Student: The target is a DUF2835 domain-containing protein from Thiohalophilus sp.: MQQITFSLDLSGGQCEKYYAGRVRYVQVQSDDGRQVRFPARALLPYIGHDGVYGRFVLQLDAGNRLIALERLC

The starting antibody Fv, numbered sequentially along each chain, is: VH: EVQLVESGGGLVQPGGSLRLSCAASGFTISSNPMHWVRQAPGKGLEWVASIDPYKGDTSYADSVKGRFTISADTSKNTAYLQMNSLRAEDTAVYYCARAGSIGFDYWGQGTLVTVSS VL: DIQMTQSPSSLSASVGDRVTITCRASQSGFSIFAWYQQKPGKAPKLLIYSDDELQSGVPSRFSGSRSGTDFTLTISSLQPEDFATYYCQQLGPFSVTFGQGTKVEIK

The two are predicted to dock like this:
């Protein structure tokens, strides 16, 4: 199992592309400098009216499949 | 281990008020959105409200909007549901649940609210 | 609000049967789906999340699928411990909706 940490600071307006279905993946730069992308629907539990914020860990299996997206606070 | 424990249920008259608590352990509630889901006797699950304690964002089902208020006290690791103007149709077992990218993975045992004359 | 229409409301089946339960969302959108199992007197238990992913410890006879606004839970070979009520759930950015439930009973 691999863990990749990163921060999000996306306004409600910046999340609109996901609501509309125009963009299906989120791309972020991890703390160690890698470009990482994951399905936008993994953000659904954390999206609020003002967008999505916080520090996150992306948990991947041995085949680089998404297991979970967790917020660290 | 993650645990959620609801409390504060009981018998209340129509028009009355009641405050439910959901005490969390094994995680910090600011990390996860918290939800209340109710189930009337013999009926299905009905979502009631959510709070993300990280920034205090809340959402409510139409059936309770204006009457119920969800809140959280991160220093006590506890979510609350303030229920005002209670009606007979609010009679249910109230569950709290934790949400994350893997769904509502932990639920409490439920607390019964009975609204009756 | 998105409505979830779950069918059937109940069914009777024998051990070993293939059981299929469906839910239909009233509209498409940015959302994910889950399935829960509930036994009498207990809190619901997560079976399927993110449309088709099995929760840890859930037997492989359970599977989920999505086609547009139609969602299916399948139990490939029903076991005695599977007699319960099943609920679908839609999670959107600002609301959560459950189906009305499907009670699976022994024939």
């Amino acid at each position: 199992m691999q863990q990749i940490t990163f921060s999000l600071d996306l306004s409600g307006g910046q999340c609109e592309k996901y609501y509309a279905g125009r963009v299906r993946y989120v791309q972020v730069q991890s703390d160690d400098g890698r470009q990482v992308r994951f399905p936008a629907r993994a953000l659904l539990p954390y999206i609020g009216h003002d967008g999505v914020y916080g520090r996150f860990v992306l948990q991947l299996d041995a085949g680089n499949r998404l297991i979970a997206l967790e917020r660290l606070c | 281990e993650v645990q959620l424990v609801e409390s504060g249920g009981g018998l209340v008259q129509p028009g009355g008020s009641l405050r439910l608590s959901c005490a969390a352990s094994g995680f910090t509630i600011s990390s996860n959105p918290m939800h209340w889901v109710r189930q009337a006797p013999g009926k299905g699950l009905e979502w009631v409200a959510s709070i993300d304690p990280y920034k205090g964002d809340t959402s409510y089902a139409d059936s309770v909007k204006g009457r119920f208020t969800i809140s959280a006290d991160t220093s006590k690791n506890t979510a609350y549901l303030q229920m005002n103007s209670l009606r007979a149709e609010d009679t249910a077992v109230y569950y709290c649940a934790r949400a994350g990218s893997i769904g509502f993975d932990y639920w409490g045992q439920g607390t019964l609210v009975t609204v009756s004359s | 609000d998105i409505q979830m229409t779950q069918s059937p409301s109940s069914l009777s089946a024998s051990v070993g049967d293939r059981v299929t339960i469906t839910c239909r969302a009233s509209q498409s959108g940015f959302s994910i789906f889950a399935w829960y199992q509930q036994k009498p007197g207990k809190a619901p238990k997560l079976l399927i999340y993110s449309d088709d992913e099995l929760q840890s410890g859930v037997p492989s006879r359970f599977s989920g699928s999505r086609s547009g606004t139609d969602f299916t839970l399948t139990i490939s070979s029903l076991q005695p411990e599977d007699f319960a009520t099943y609920y679908c759930q839609q999670l959107g950015p600002f609301s959560v909706t459950f189906g009305q439930g499907t009670k699976v009973e022994i024939k």

Tutor: All structures and binding effects here are computed predictions, not laboratory measurements.

Student: In light-chain CDR1, Phe30 nestles among target Tyr18, Tyr19, Ala40, Arg41, Leu44 and Ile47. Light-chain Pro93, in CDR3, touches target Tyr19 and Leu44. Does swapping Phe30 to Tyr and Pro93 to Leu improve affinity?

Tutor: No, predicted affinity drops, so the start remains our reference. Tyr30 hydrogen-bonds to the target's Arg41 backbone but leaves Tyr18 and Ile47, while Leu93 trades Leu44 for Ile47. Light-chain Asp51 also loses its salt bridge to target Arg41. The new bond may not repay those losses.

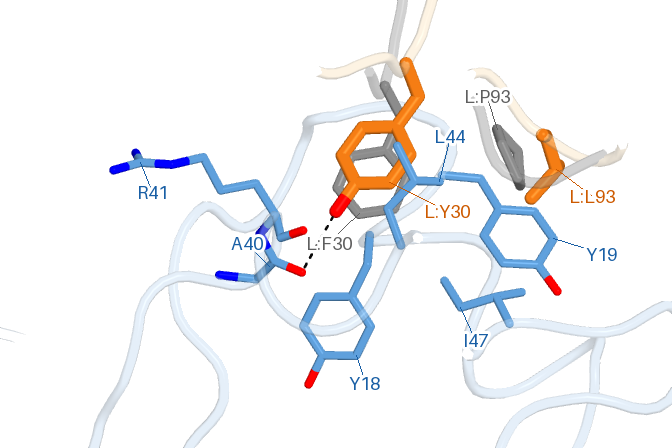
Light-chain Phe30 to Tyr and Pro93 to Leu near target Tyr19, Arg41 and Leu44, with old side chains gray, new ones orange and target residues blue. In every panel, a dashed line is a polar contact in that particular model; the text follows the consensus of the predictions, so the two can differ.

Student: Heavy-chain Ser31, in CDR1, makes a backbone hydrogen bond with target Arg71. Heavy-chain Tyr54, in CDR2, lies against target Tyr53, Gly54, Arg71 and Cys73. Is Ser31 to Asp with Tyr54 to Thr better or worse?

Tutor: Far worse in the prediction, with no reliable placement on the target. Threonine probably cannot cover the ring's surface, though Asp31 could also be responsible.

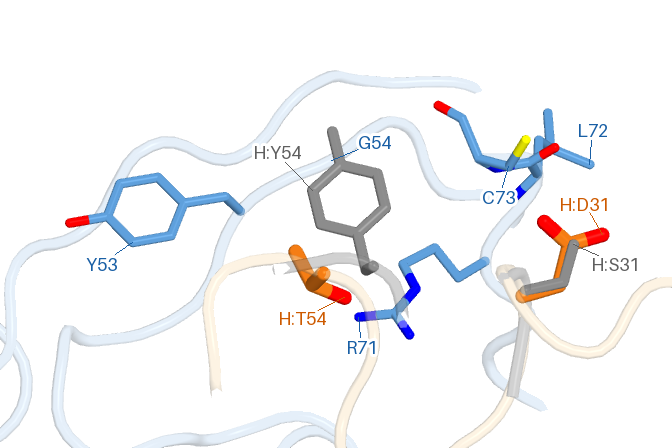
Heavy-chain Ser31 to Asp and Tyr54 to Thr, overlaid on the reference pose near target Tyr53 and Arg71.

Student: In heavy-chain CDR3, Gly100 grazes target Pro45 and Tyr46, and Ser101 hydrogen-bonds to the target's Leu69 backbone. Does Gly100 to Asn with Ser101 to Ile make a poorer binder?

Tutor: Yes, a much poorer one is predicted. Asn100 adds little. Ile101 reaches target Ala42, Pro45, Leu66 and Ala68, but the Leu69 bond goes, as does heavy-chain Ser31's bond. A hydroxyl probably suits that strand's backbone better than a hydrocarbon.

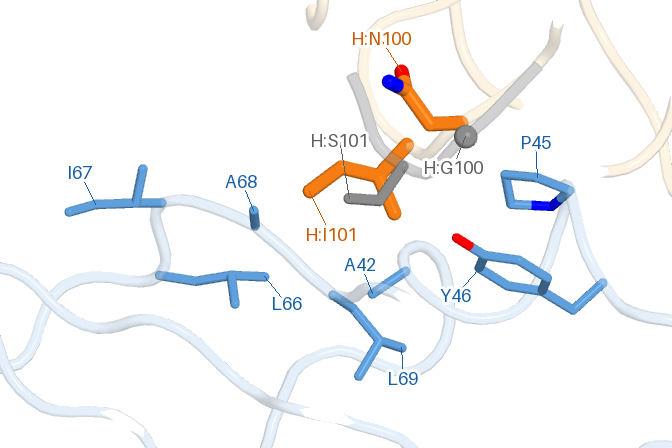
Heavy-chain Gly100 to Asn and Ser101 to Ile near target Pro45 and Leu69.

Student: Heavy-chain Thr58 brushes target His49, and light-chain Asp51, in CDR2, pairs with target Arg41. How do Thr58 to Ser and Asp51 to Gln alter the interaction?

Tutor: The modelled interaction is diminished. Ser58 stays peripheral, and neutral Gln51 finds no lasting partner. Losing the charge pair is the likely cost, despite a new bond from heavy-chain Lys55 to the target's Gly51 backbone.

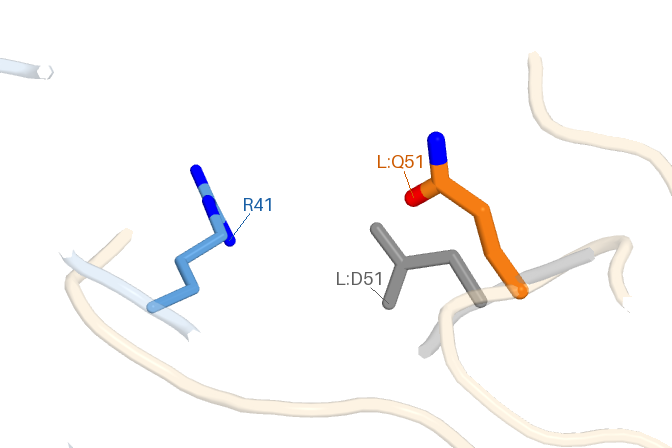
Light-chain Asp51 to Gln beside target Arg41.

Student: Take the rings lying against target Tyr53 and Tyr19, respectively. Would heavy-chain Tyr54 to Trp with light-chain Phe30 to Leu mature affinity?

Tutor: No, computed affinity erodes. Trp54 loses target Tyr53 and Cys73, Leu30 loses target Tyr19 and Ile47, and light-chain Asp51's salt bridge breaks. Shape seems to matter beyond hydrophobicity.

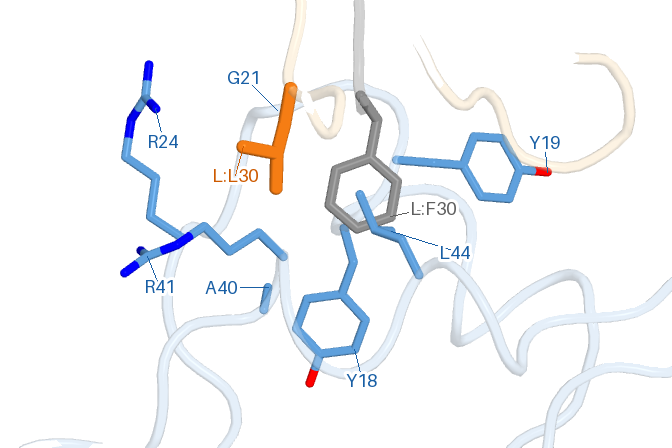
Light-chain Phe30 to Leu near target Tyr18, Tyr19 and Leu44.

Student: Heavy-chain Ser31 bonds with target Arg71, and heavy-chain Lys55 leans on target Tyr53. Would Ser31 to Leu with Lys55 to Tyr beat the reference?

Tutor: Probably not; it is predicted to fall far short. Leu31 touches target Arg71 and Leu72, and Tyr55 bonds to the target backbone at Tyr46 and Tyr53. But the binder shifts, losing heavy-chain Ser30's backbone bond to target Arg71 and light-chain Asp51's salt bridge. The added bulk may displace it.

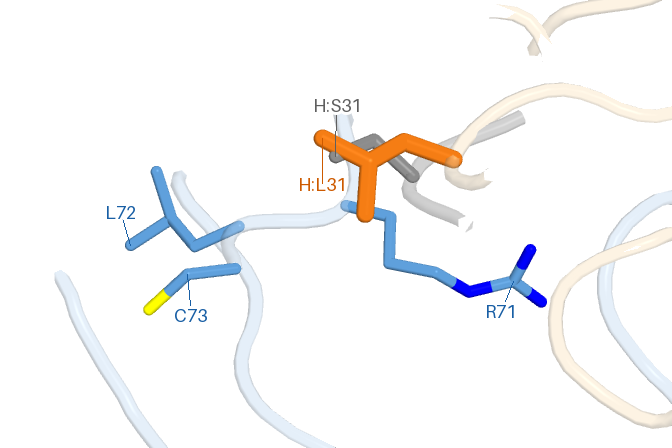
Heavy-chain Ser31 to Leu near target Arg71, Leu72 and Cys73.

Student: Heavy-chain Lys55 rests on target Tyr53, while heavy-chain Ile102, in CDR3, only skims target Ile67 and Ala68. Do Lys55 to Asn and Ile102 to Arg improve affinity?

Tutor: Yes, predicted affinity improves, and this becomes the reference. Asn55 makes no stable contact, but Arg102 hydrogen-bonds to the target's Ile67 backbone. Its long, polar side chain plausibly suits that strand, although neither swap is isolated. Heavy-chain Thr28 also replaces Tyr54 against target Cys73.

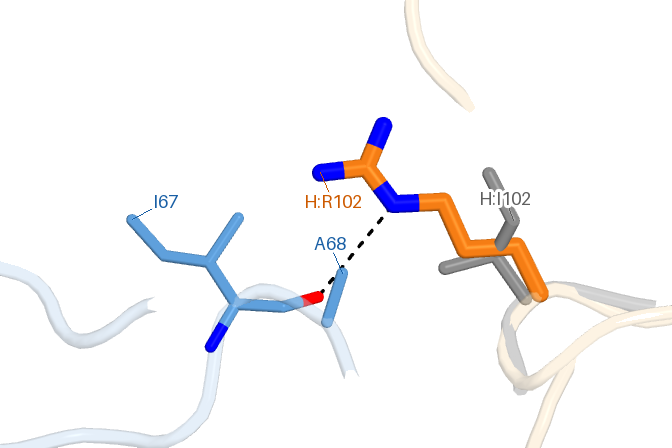
Heavy-chain Ile102 to Arg near target Ile67 and Ala68.

Student: Heavy-chain Ser31 now only brushes the target around Arg71. Heavy-chain Pro33 sits on target Tyr46, and light-chain Phe94 on target Gly48 and His49. Is combining Ser31 to Trp, Pro33 to Val and Phe94 to Leu better or worse?

Tutor: Far worse by prediction, and no trustworthy pose emerges. Tryptophan may crowd the site, or leucine may cover the loop poorly; we cannot separate them.

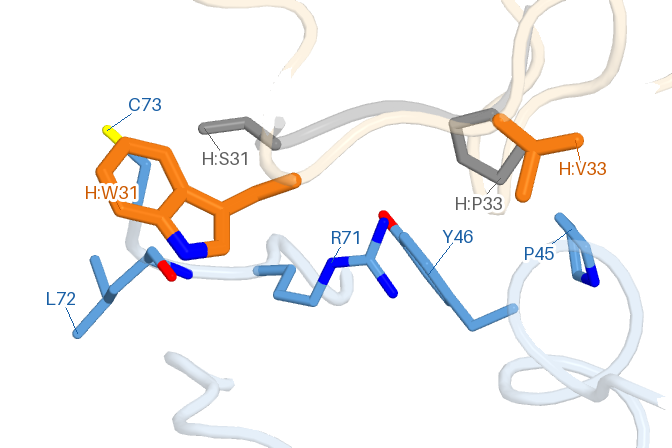
Heavy-chain Ser31 to Trp and Pro33 to Val, overlaid on the reference pose near target Tyr46 and Arg71.

Student: Beside target Arg71, heavy-chain Ser31 makes light contact and heavy-chain Asp52, in CDR2, forms a salt bridge. Does swapping both to Thr give a poorer binder?

Tutor: Yes, a far poorer predicted binder. Thr31 stays marginal and Thr52 disengages. Heavy-chain Tyr54 gains a bond to the target's Tyr46 backbone but leaves Gly54. Removing Arg71's acidic partner is the likeliest cause.

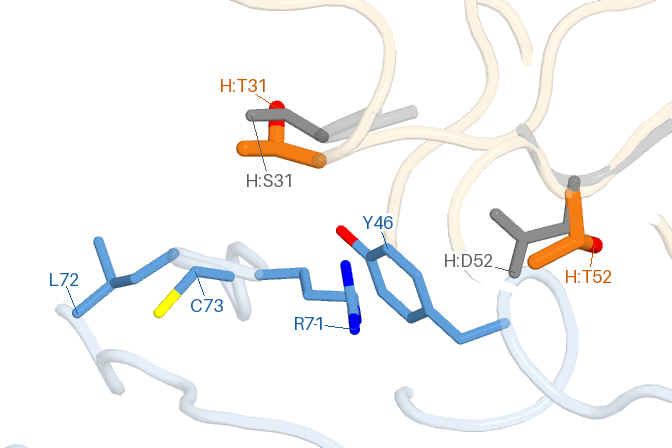
Heavy-chain Ser31 to Thr and Asp52 to Thr near target Tyr46 and Arg71.

Student: Light-chain Ile32 touches target Arg41 and Leu44. In light-chain CDR3, Leu91 touches target Pro45 and Gly92 grazes target Leu44. What do Ile32 to Leu, Leu91 to Met and Gly92 to Gln do?

Tutor: They enhance the modelled interaction, giving a new reference. Leu32 adds target Pro45 and Met91 adds target Leu44, while Gln92 remains peripheral. Side chains without branching near the backbone may settle more closely onto this hydrophobic helical patch.

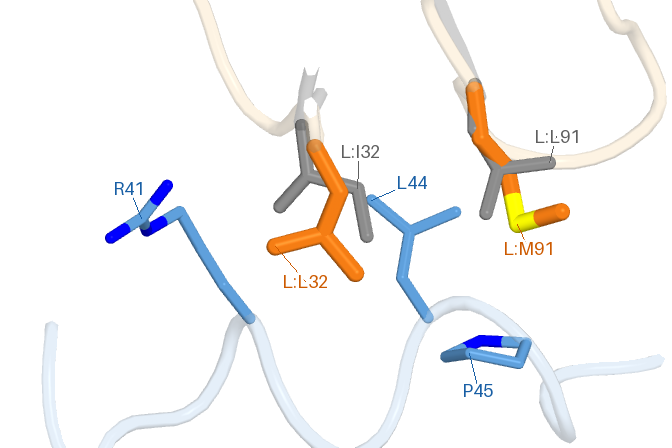
Light-chain Ile32 to Leu and Leu91 to Met near target Arg41, Leu44 and Pro45.

Student: Heavy-chain Arg102 now hydrogen-bonds to target Gln59, and light-chain Leu32 and Met91 both cover target Leu44 and Pro45. Would Arg102 to Ile, Leu32 to Ile and Met91 to Leu be affinity-maturing?

Tutor: No, they erode predicted affinity. Ile102 touches target Ala68 without the hydrogen bond, Ile32 loses Leu44, and Leu91 loses Pro45. Heavy-chain Asn55 and light-chain Gln92 are still present, so the reverted trio matters as a group.

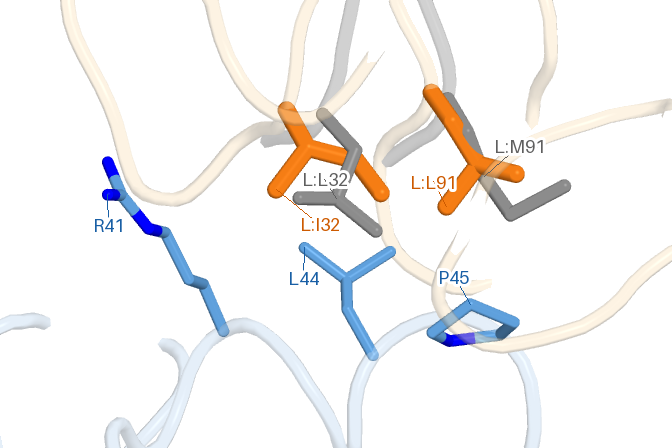
Light-chain Leu32 to Ile and Met91 to Leu near target Leu44 and Pro45.

Student: Heavy-chain Gly103 has no regular target contact, and light-chain Glu53, in CDR2, pairs with target Arg65. Would Gly103 to Thr with Glu53 to Lys beat the reference?

Tutor: Probably not; the prediction is much worse, with no dependable pose. Lysine could repel Arg65, or threonine could distort a CDR3 loop that needs glycine's flexibility.

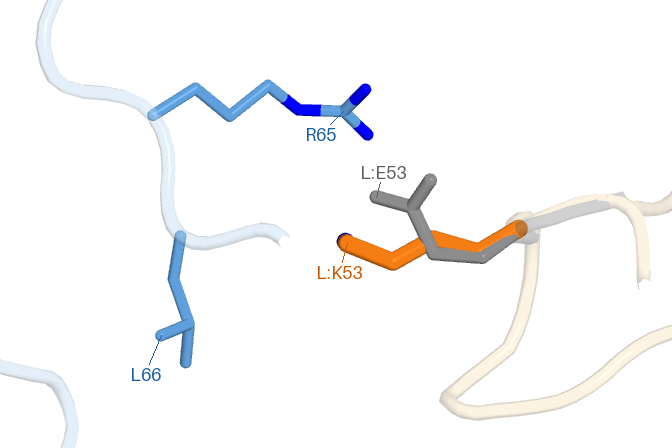
Light-chain Glu53 to Lys, overlaid on the reference pose near target Arg65 and Leu66.

Student: Heavy-chain Asp57, in CDR2, lies against target Gly48 and His49, bonding to His49's backbone and side chain. Light-chain Phe30 occupies its patch between target Tyr18 and Ile47. Do Asp57 to Glu and Phe30 to Leu improve affinity?

Tutor: No, computed affinity drops sharply. Glu57 loses the side-chain bond, perhaps because it is too long. Leu30 gains a backbone bond with target Tyr19 but again misses Ile47.

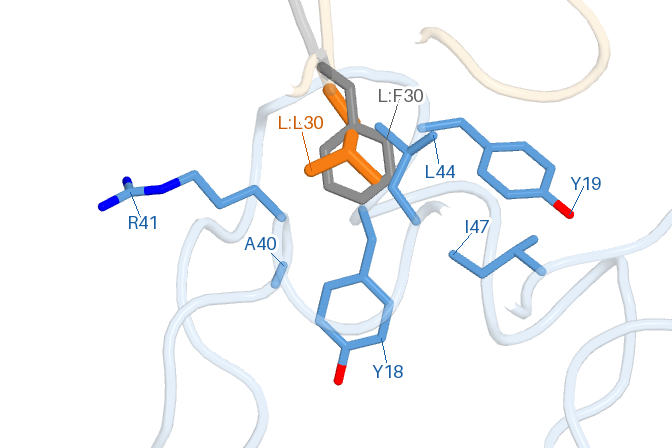
Light-chain Phe30 to Leu near target Tyr19, Leu44 and Ile47.

Student: At those same contacts, is heavy-chain Asp57 to Asn with light-chain Phe30 to Gln better or worse?

Tutor: Far worse, as modelled. Asn57 loses the bonds to target His49, and Gln30 gives up target Ala40 and Ile47. Light-chain Leu32 and Met91 also leave target Leu44. Position 57 may need both aspartate's length and its charge, and glutamine seems a poor substitute for the ring.

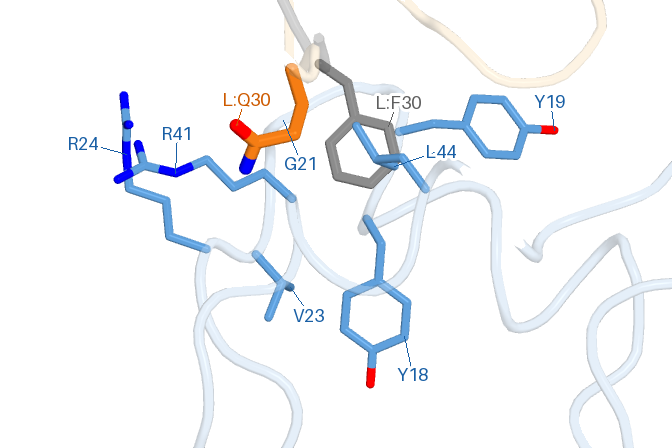
Light-chain Phe30 to Gln near target Tyr18, Arg41 and Leu44.

Student: Heavy-chain Pro33 meets target Tyr46, light-chain Asp52 has no steady partner, and light-chain Pro93 meets target Tyr19 and Leu44. Do Pro33 to Val, Asp52 to Asn and Pro93 to Ile make a poorer binder?

Tutor: No, a roughly equivalent one is predicted, and the reference stays. Val33 loosens against Tyr46, Asn52 remains unengaged, and Ile93 adds target Ile47. A small loss and gain may cancel.

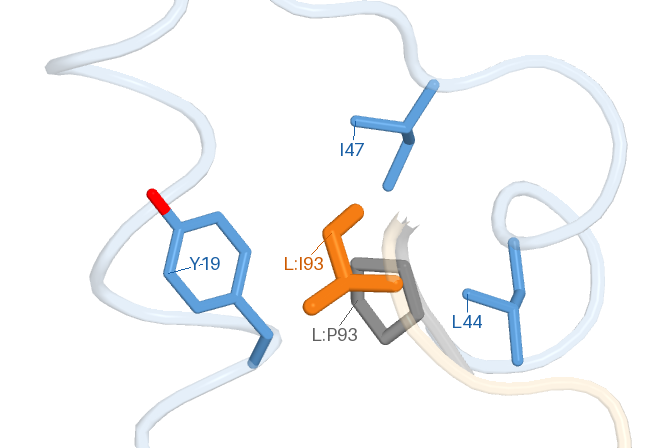
Light-chain Pro93 to Ile near target Tyr19, Leu44 and Ile47.

Student: Heavy-chain Ser30 has a backbone bond with target Arg71, and heavy-chain Ser101 bonds to target Leu69. Light-chain framework Tyr49 skims target Ile67. What do Ser30 to Ile, Ser101 to Leu and Tyr49 to Ile do?

Tutor: They diminish the predicted interaction. Ile30 keeps the backbone bond, but Ile49 disengages and light-chain Asp51's salt bridge goes. Leu101 touches target Ala42, Leu66 and Ala68 while forfeiting the Leu69 bond, as isoleucine does, again suggesting that the hydroxyl matters.

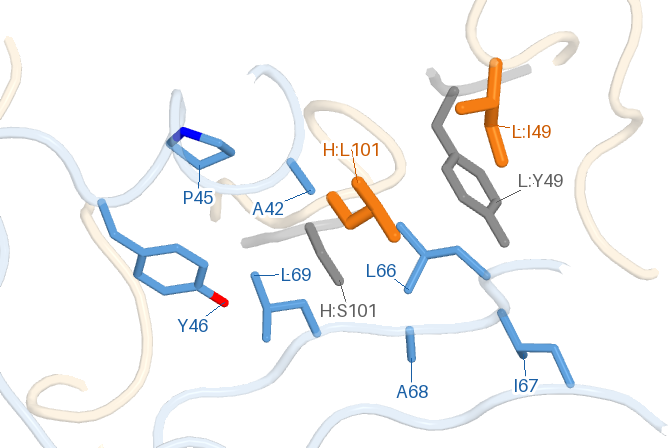
Heavy-chain Ser101 to Leu and light-chain Tyr49 to Ile near target Ile67 and Leu69.

Student: Heavy-chain Asn32, in CDR1, brushes target Arg71, and light-chain Glu53 forms a salt bridge with target Arg65. Would Asn32 to Tyr with Glu53 to Ile mature affinity?

Tutor: Yes, it matures predicted affinity and becomes the reference. The contacts don't explain why: Tyr32 only grazes target Glu70 and Arg71, Ile53 only grazes target Leu66 and Ile67, and both the salt bridge and heavy-chain Ser30's bond disappear. That bridge looks dispensable, so its loss alone is unlikely to explain the Lys53 variant.

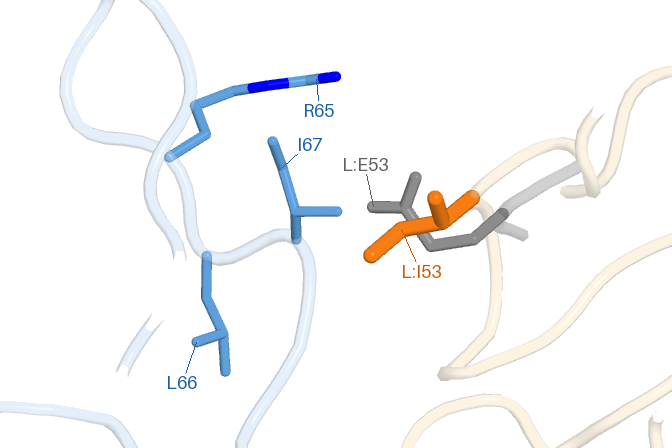
Light-chain Glu53 to Ile near target Arg65, Leu66 and Ile67.

Student: Heavy-chain Pro33 rests on target Tyr46, heavy-chain Asp52 pairs with target Arg71, and light-chain Pro93 touches target Tyr19 and Leu44. Would Pro33 to Thr, Asp52 to Glu and Pro93 to Tyr beat the reference?

Tutor: Probably not; it falls far short in the prediction. Thr33 bonds to the target's Pro45 backbone, and Tyr93 trades Leu44 for Ile47, which light-chain Phe94 loses. Glu52 lies on Tyr46 instead of pairing with Arg71, suggesting that charge needs the right reach too.

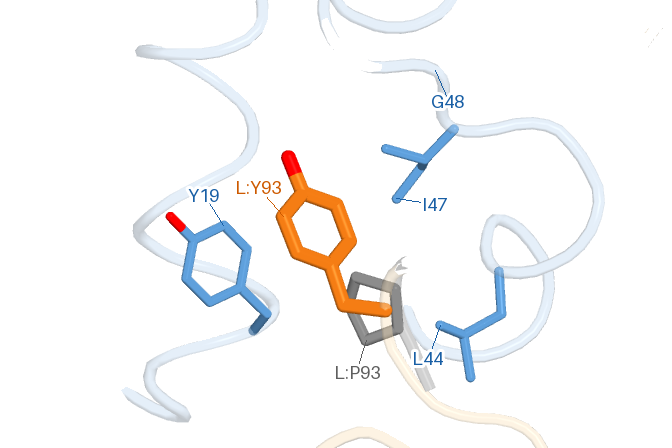
Light-chain Pro93 to Tyr near target Tyr19, Leu44 and Ile47.

Student: Which design is best overall?

Tutor: The one carrying heavy-chain Tyr32, Asn55 and Arg102 with light-chain Leu32, Ile53, Met91 and Gln92. It is predicted to bind far better than the start, with a confidently modelled interface: VH: EVQLVESGGGLVQPGGSLRLSCAASGFTISSYPMHWVRQAPGKGLEWVASIDPYNGDTSYADSVKGRFTISADTSKNTAYLQMNSLRAEDTAVYYCARAGSRGFDYWGQGTLVTVSS VL: DIQMTQSPSSLSASVGDRVTITCRASQSGFSLFAWYQQKPGKAPKLLIYSDDILQSGVPSRFSGSRSGTDFTLTISSLQPEDFATYYCQQMQPFSVTFGQGTKVEIK

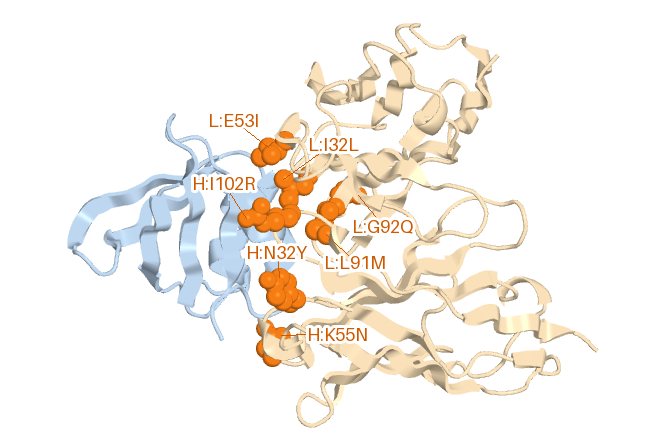
The final complex, with the target pale blue, the binder pale orange and side chains differing from the start as orange spheres.

Student: What does this target want from a binder?

Tutor: The predictions favor close hydrophobic cover around target Tyr19, Leu44 and Pro45, from light-chain Phe30, Leu32, Met91 and Pro93, though isoleucine at 93 seems tolerable. They also favor heavy-chain Pro33 on target Tyr46, heavy-chain Tyr54 on target Tyr53, and light-chain Phe94 along the target's Ile47 to His49 loop.

Short acidic side chains supply the anchors: heavy-chain Asp52 for target Arg71, heavy-chain Asp57 for target His49, and light-chain Asp51 for target Arg41. Polar partners suit the target's strands, with heavy-chain Ser101 bonding to Leu69, heavy-chain Arg102 reaching Gln59 and Glu70, and light-chain Tyr49 bonding to Ile67.

Since swaps come in groups, individual credit is uncertain. Still, the predictions argue against neutralizing those aspartates, lengthening the heavy-chain ones, replacing the rings, enlarging heavy-chain Ser31, making heavy-chain position 101 hydrophobic, or placing a positive charge beside target Arg65.